Client: My target is the eukaryotic Sm protein F: MLLCLQTVPLNPKPFLNNLTGKPVIVKLKWGMEYKGYLVSVDSYMNLQLANSEEYIDGQFTGNLGEILIR

The starting minibinder has 76 residues: MKLLQMLENSNGEPLIVPYDVDDVKNEEDFEEYVEENWDEFEEIAKKYGGKFELFLIDPEKELIIAILEYDLDDNQ

Predicted structure:
């Protein structure tokens, strides 16, 4: 098990903006998962997805379009 | 604080698992949280190749406080 620890404070925006425009999966509690294209990430970790699909317990439940995950 | 577990699925797509960790206020609390919740992080990572990062983020200060990197398949 490899452990690499970085403890120097860093600006999160450049790091997180590399994920925008990519398809991502956001896994939440209660068995909820959302797959979509990451439109934006703010420093409060609000994730805006486009063309999102909802999966509950691994089962597709619908297209939700644009959603915001707080 | 916010905690993100970040990894890739079997297709190489980013997988993001956010956690609200309101009781974590510093690096020491973060290490304790990781130990107490390790089985949850490991269970997710095992499905997808065993590599992941944990990011501790203070959104009010707009700072990443700590980053931990793990590889469950890495035999030390």
């Amino acid at each position: 098990m490899l452990l690499c620890l970085q403890t120097v404070p860093l600006n999160p925006k450049p790091f997180l903006n590399n994920l925008t425009g990519k398809p991502v999966i956001v896994k939440l509690k209660w068995g909820m998962e959302y797959k979509g294209y990451l439109v934006s990430v703010d420093s409060y970790m609000n994730l805006q997805l486009a063309n999102s699909e909802e999966y509950i317990d691994g089962q597709f439940t619908g297209n939700l379009g644009e959603i915001l995950i707080r | 604080m916010k905690l993100l577990q970040m990894l890739e699925n079997s297709n190489g797509e980013p997988l993001i698992v956010p956690y609200d960790v309101d009781d974590v206020k510093n690096e020491e609390d973060f290490e304790e949280y990781v130990e107490e919740n390790w089985d949850e992080f490991e269970e997710i990572a095992k499905k997808y190749g065993g590599k992941f990062e944990l990011f501790l983020i203070d959104p009010e200060k707009e700072l990443i406080i700590a980053i931990l990197e793990y590889d469950l398949d890495d035999n030390q």

What does the site look like?

Consultant: Binder strand 2 pairs with the target backbone at Ile25 and Lys27, and strand 4 with target Cys4, Gln6 and Leu10. Binder side chains cover a nonpolar surface including target Pro12, Phe15, Leu19, Met45 and Leu47. All structures and binding effects here are computed, not measured.

Client: What do E62Q and D74E do?

Consultant: This variant scores below the starting design, our reference until something beats it. Binder Glu62 hydrogen-bonds to target Ser43, and loop residue Asp74 touches target Leu2. With both charges changed or moved, no reliable binding mode emerges, and neither mutation can be singled out.

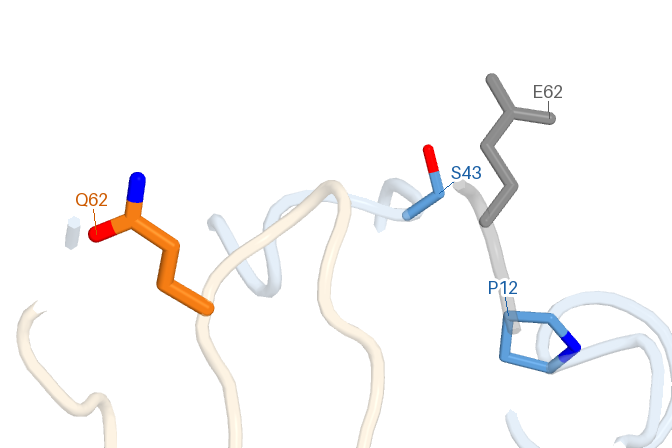
E62Q is overlaid on the reference pose near target Pro12 and Ser43, with the old side chain gray, the new orange and target residues blue. Dashes in these pictures mark polar contacts in a single prediction; the description keeps to bonds found in a majority of the models.

Client: And P59F with Q76L?

Consultant: Predicted affinity decreases. In the binder's loops, Pro59 rests on target Tyr44, while Gln76 only grazes target Met1. Losing proline's rigidity may matter, but the new contacts are too uncertain to tell.

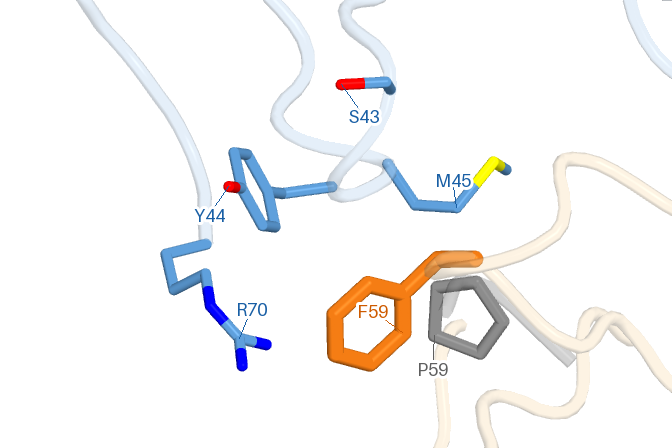
P59F is shown with target Ser43, Tyr44, Met45 and Arg70.

Client: What about V17Y alone?

Consultant: It is disfavored by the calculation. Val17, on binder strand 2, lies against target Lys27. The variant cannot be placed reliably; perhaps tyrosine is too bulky beside the paired strands.

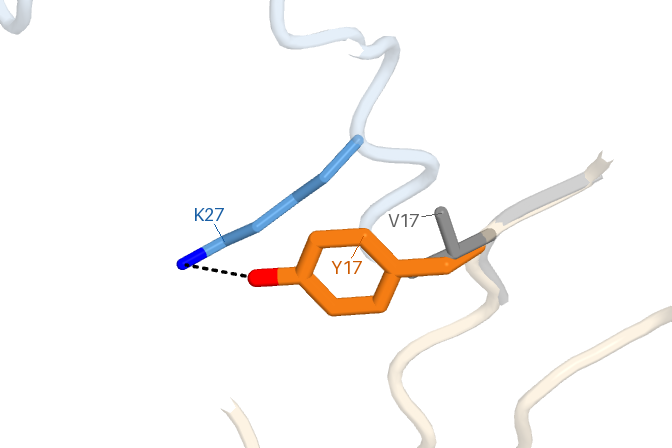
V17Y is shown beside target Lys27.

Client: How does E62K fare?

Consultant: It is predicted to destabilize the complex greatly. Glu62, on binder strand 4, can accept a hydrogen bond from target Ser43, which lysine's side chain cannot. That or the reversed charge may explain it, though the new geometry is unresolved.

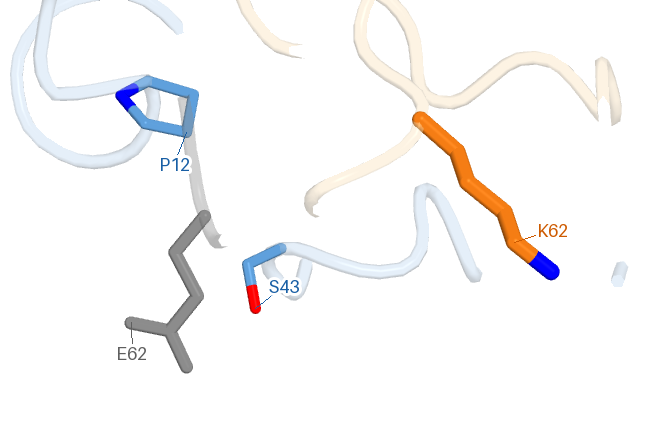
E62K is overlaid on the reference pose near target Pro12 and Ser43.

Client: What happens with L4I and I64L?

Consultant: Predicted binding is essentially unchanged, so the reference stays. On binder strand 1, Ile4 meets target Met45 more fully than leucine does. Binder Leu64 keeps isoleucine's backbone bond to target Leu10 and its contacts with Leu10, Pro12 and Phe15, as seems reasonable for so similar a side chain.

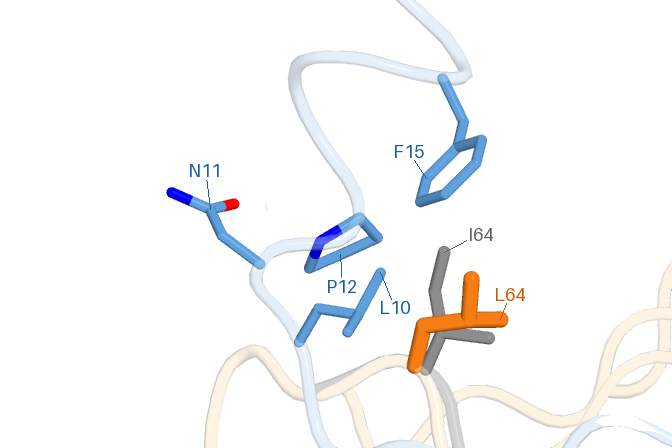
I64L is shown with target Leu10, Asn11, Pro12 and Phe15.

Client: And I64M with E69L?

Consultant: This variant scores far below the reference. Both original residues tie binder strand 4 to the target backbone, at Leu10 and Cys4 respectively. The pair may unsettle that strand, but there is no dependable structure to show how.

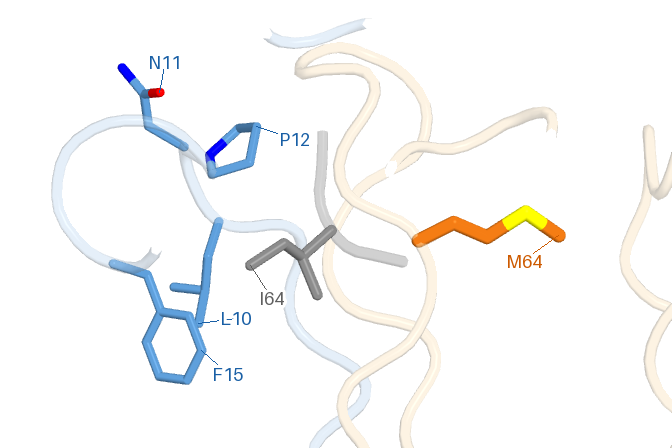
I64M is overlaid on the reference pose near target Leu10, Asn11, Pro12 and Phe15.

Client: What does E60Y do?

Consultant: Predicted binding is reduced. Glu60 sits in a binder loop without lasting target contact, and the variant's placement is uncertain, so contacts don't explain this.

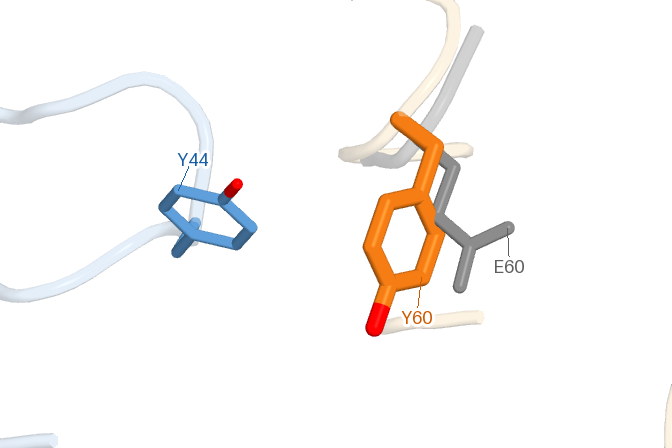
E60Y is shown near target Tyr44.

Client: How about P14W and I16W?

Consultant: The calculation disfavors them. On binder strand 2, Pro14 touches target Leu19 and Val24, and Ile16 touches target Leu47; both also make backbone hydrogen bonds to the target. Two large indole rings may crowd this pairing, though no convincing arrangement emerges.

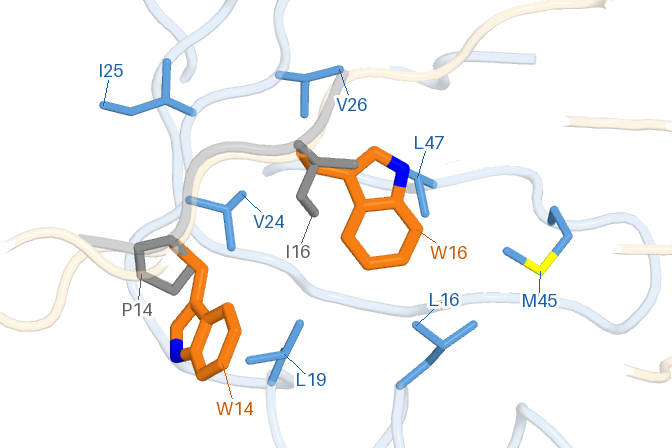
P14W and I16W are shown with target Leu16, Leu19, Val24, Ile25, Val26, Met45 and Leu47.

Client: And N9W with I16T?

Consultant: Predicted affinity decreases sharply. Asn9, on binder strand 1, only brushes target Ile25, and the new contacts are unresolved. Smaller, polar threonine may cover target Leu47 less well than isoleucine, but the tryptophan could also be responsible.

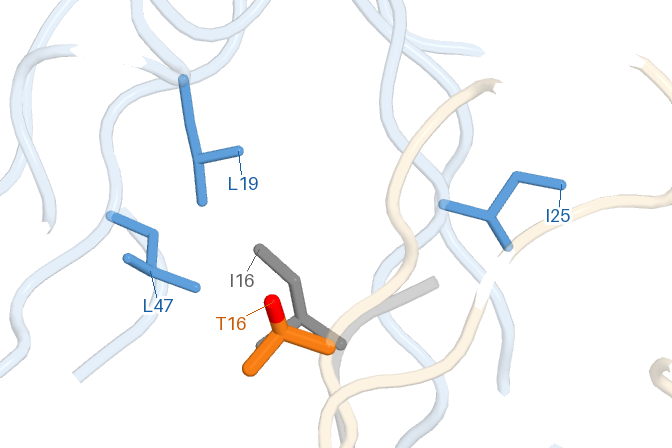
I16T is overlaid on the reference pose near target Leu19, Ile25 and Leu47.

Client: What about I16Y with L63Y?

Consultant: They are predicted to destabilize the complex severely. Binder Ile16 and Leu63 offer aliphatic surfaces to target Leu47 and Pro9 respectively. Larger rings with polar tips may fit poorly, although the variant has no trustworthy placement to confirm it.

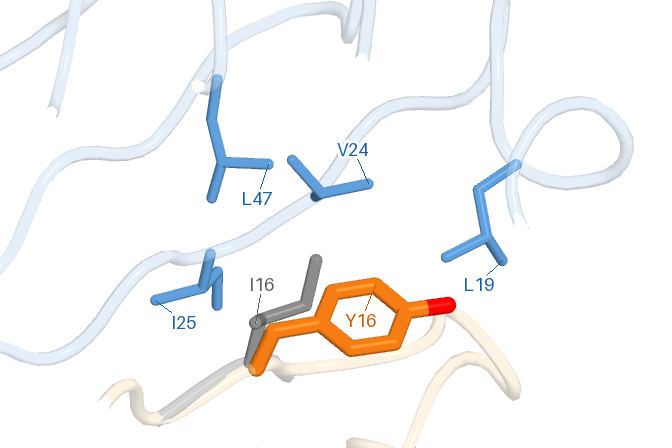
I16Y is overlaid on the reference pose near target Leu19, Val24, Ile25 and Leu47.

Client: How does F55M compare?

Consultant: It scores about level with the reference and is not kept. On binder strand 3, methionine meets target Phe15 as phenylalanine does, suggesting that nonpolar contact suffices without a ring.

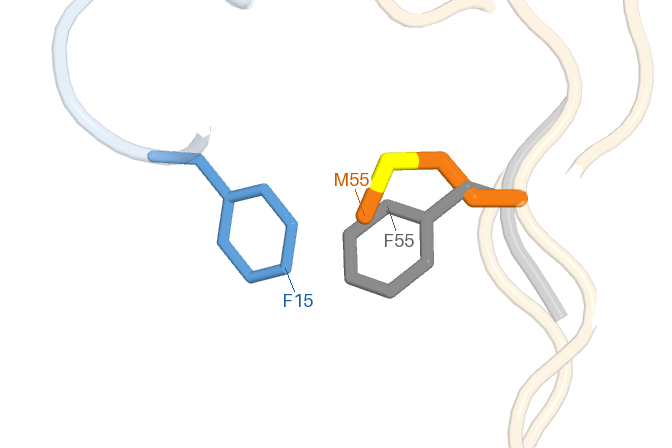
F55M is shown beside target Phe15.

Client: What do L63E and I64F do?

Consultant: Predicted affinity increases, and this variant becomes the reference. On binder strand 4, Glu63 gives up leucine's contact with target Pro9 and only skims Leu10 and Pro12. Binder Phe64 loses the backbone bond and packing with target Leu10, but keeps Pro12 and Phe15 and reaches Val8. Binder Asn9 also settles against target Ile25. The ring plausibly suits this nonpolar patch, though neither mutation is tested alone.

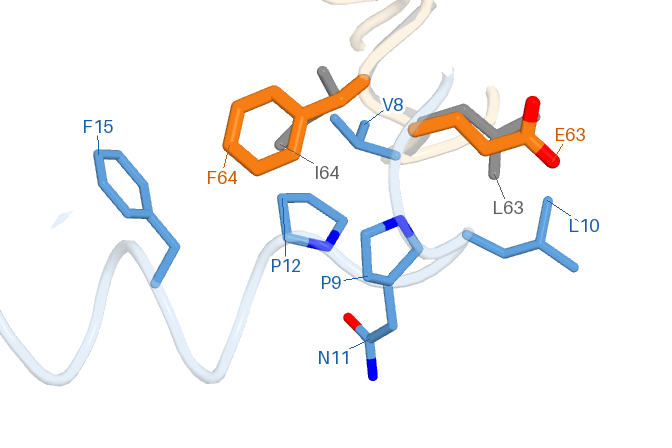
L63E and I64F are shown with target Val8, Pro9, Leu10, Asn11, Pro12 and Phe15.

Client: And P14V with L68Y?

Consultant: The pair is favored by the calculation and joins the reference. Binder Val14 loses proline's packing on target Val24, keeps the backbone bond to Ile25 and adds one to Pro23. Unlike proline, valine has a backbone NH to donate, which may extend the strand pairing. Binder Tyr68 loses leucine's contact with target Leu5 and finds no consistent partner in this model. Other contacts shift too, so the credit belongs to the pair.

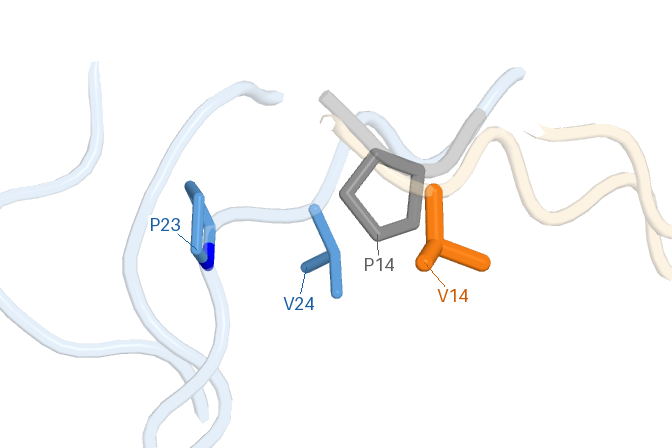
P14V is shown with target Pro23 and Val24.

Client: What about I57N and F64W?

Consultant: Predicted binding is reduced. On binder strand 3, Asn57 trades isoleucine's contact with target Pro12 for Met45 and a hydrogen bond to the Ser43 backbone. Binder Phe64 now touches target Pro9, Asn11, Pro12 and Phe15, whereas Trp64 meets Pro12, Leu16 and Met45. The whole binder shifts, possibly to accommodate the larger ring.

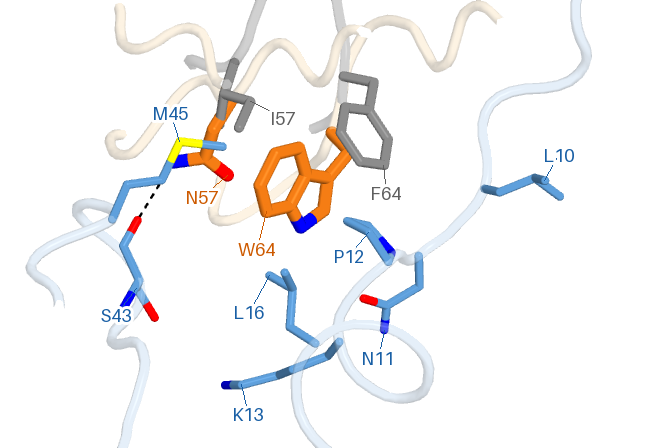
I57N and F64W are shown with target Leu10, Asn11, Pro12, Lys13, Leu16, Ser43 and Met45.

Client: How do E13L and I16W fare?

Consultant: They score below the reference. On binder strand 2, Leu13 lies along target Pro23, Val24 and Ile25 but forfeits glutamate's salt bridge to target Lys35. Binder Trp16 keeps the backbone bonds and exchanges target Val24 for Leu16, Leu19, Val26, Val41, Met45 and Leu47. The lost charge pair or crowding may outweigh that broader contact.

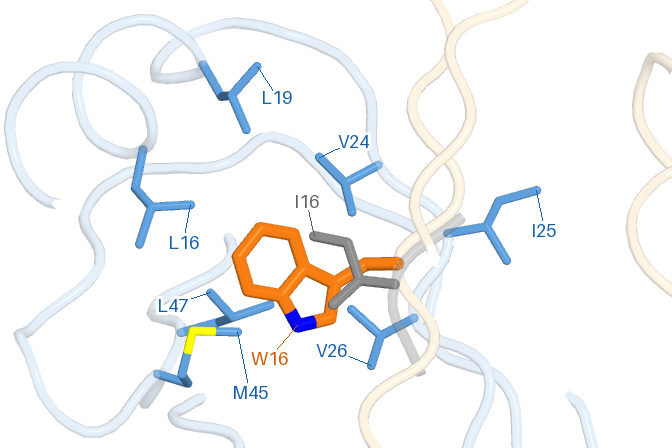
I16W is shown with target Leu16, Leu19, Val24, Ile25, Val26, Met45 and Leu47.

Client: And I57Y?

Consultant: Predicted affinity is about the same, so the reference stands. Binder Tyr57 keeps target Pro12, adds Ser43, Tyr44 and Met45, and hydrogen-bonds to the Ser43 backbone. Losses elsewhere, including binder Val14's bond to target Pro23, may cancel those gains.

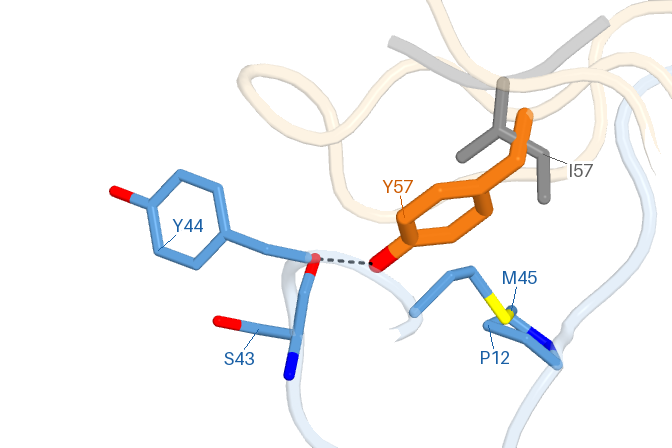
I57Y is shown with target Pro12, Ser43, Tyr44 and Met45.

Client: What does L7Q do?

Consultant: It is predicted to stabilize the complex and is kept. Neither residue at this position on binder strand 1 consistently touches the target, so the effect is presumably indirect. Elsewhere, binder Lys2 gains a hydrogen bond to the target's Tyr44 backbone, Glu62 gains one to target Ser43, and Ile16 regains target Leu47.

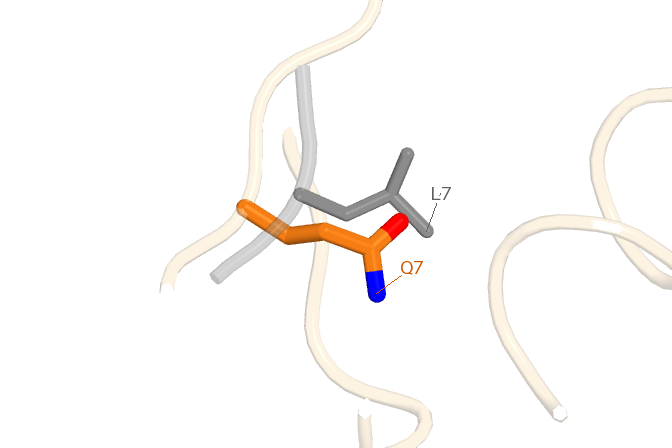
L7Q is shown with no target residue near enough to draw.

Client: Which design is best overall?

Consultant: The one carrying L7Q, P14V, L63E, I64F and L68Y, which scores far above the start and has a confidently predicted interface: MKLLQMQENSNGEVLIVPYDVDDVKNEEDFEEYVEENWDEFEEIAKKYGGKFELFLIDPEKEEFIAIYEYDLDDNQ

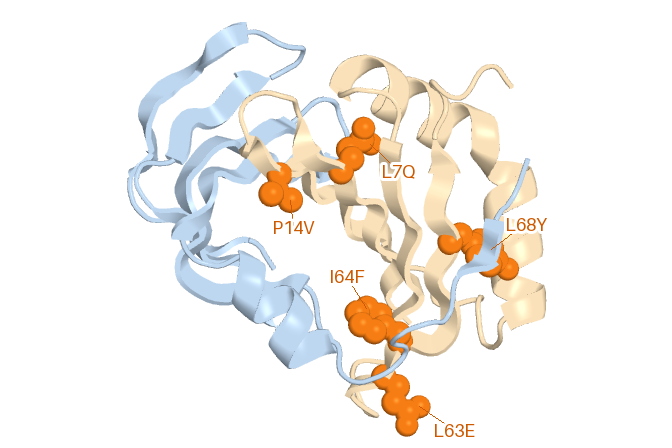
The whole complex shows the target in pale blue and the binder in pale orange, with mutated side chains as orange spheres.

Client: So what does this target want from a binder?

Consultant: The predictions favor a strand that pairs with target Pro23, Ile25 and Lys27, using compact, branched binder residues Val14 and Ile16. They also favor nonpolar cover over target Pro12 and Phe15, from binder Phe64, Ile57 or Tyr57, and Phe55 or Met55. Binder Glu62 and Lys2 supply hydrogen bonds to target Ser43 and Tyr44, with binder Pro59 resting alongside. Away from the interface, glutamine is preferred to leucine at binder position 7.

The calculation disfavors lysine at binder position 62 and tyrosine at 17 or 60. Variants replacing binder Ile16 or Pro59, or putting methionine or tryptophan at 64, also score lower, though each carries a second mutation. Extra contacts alone do not ensure higher predicted affinity.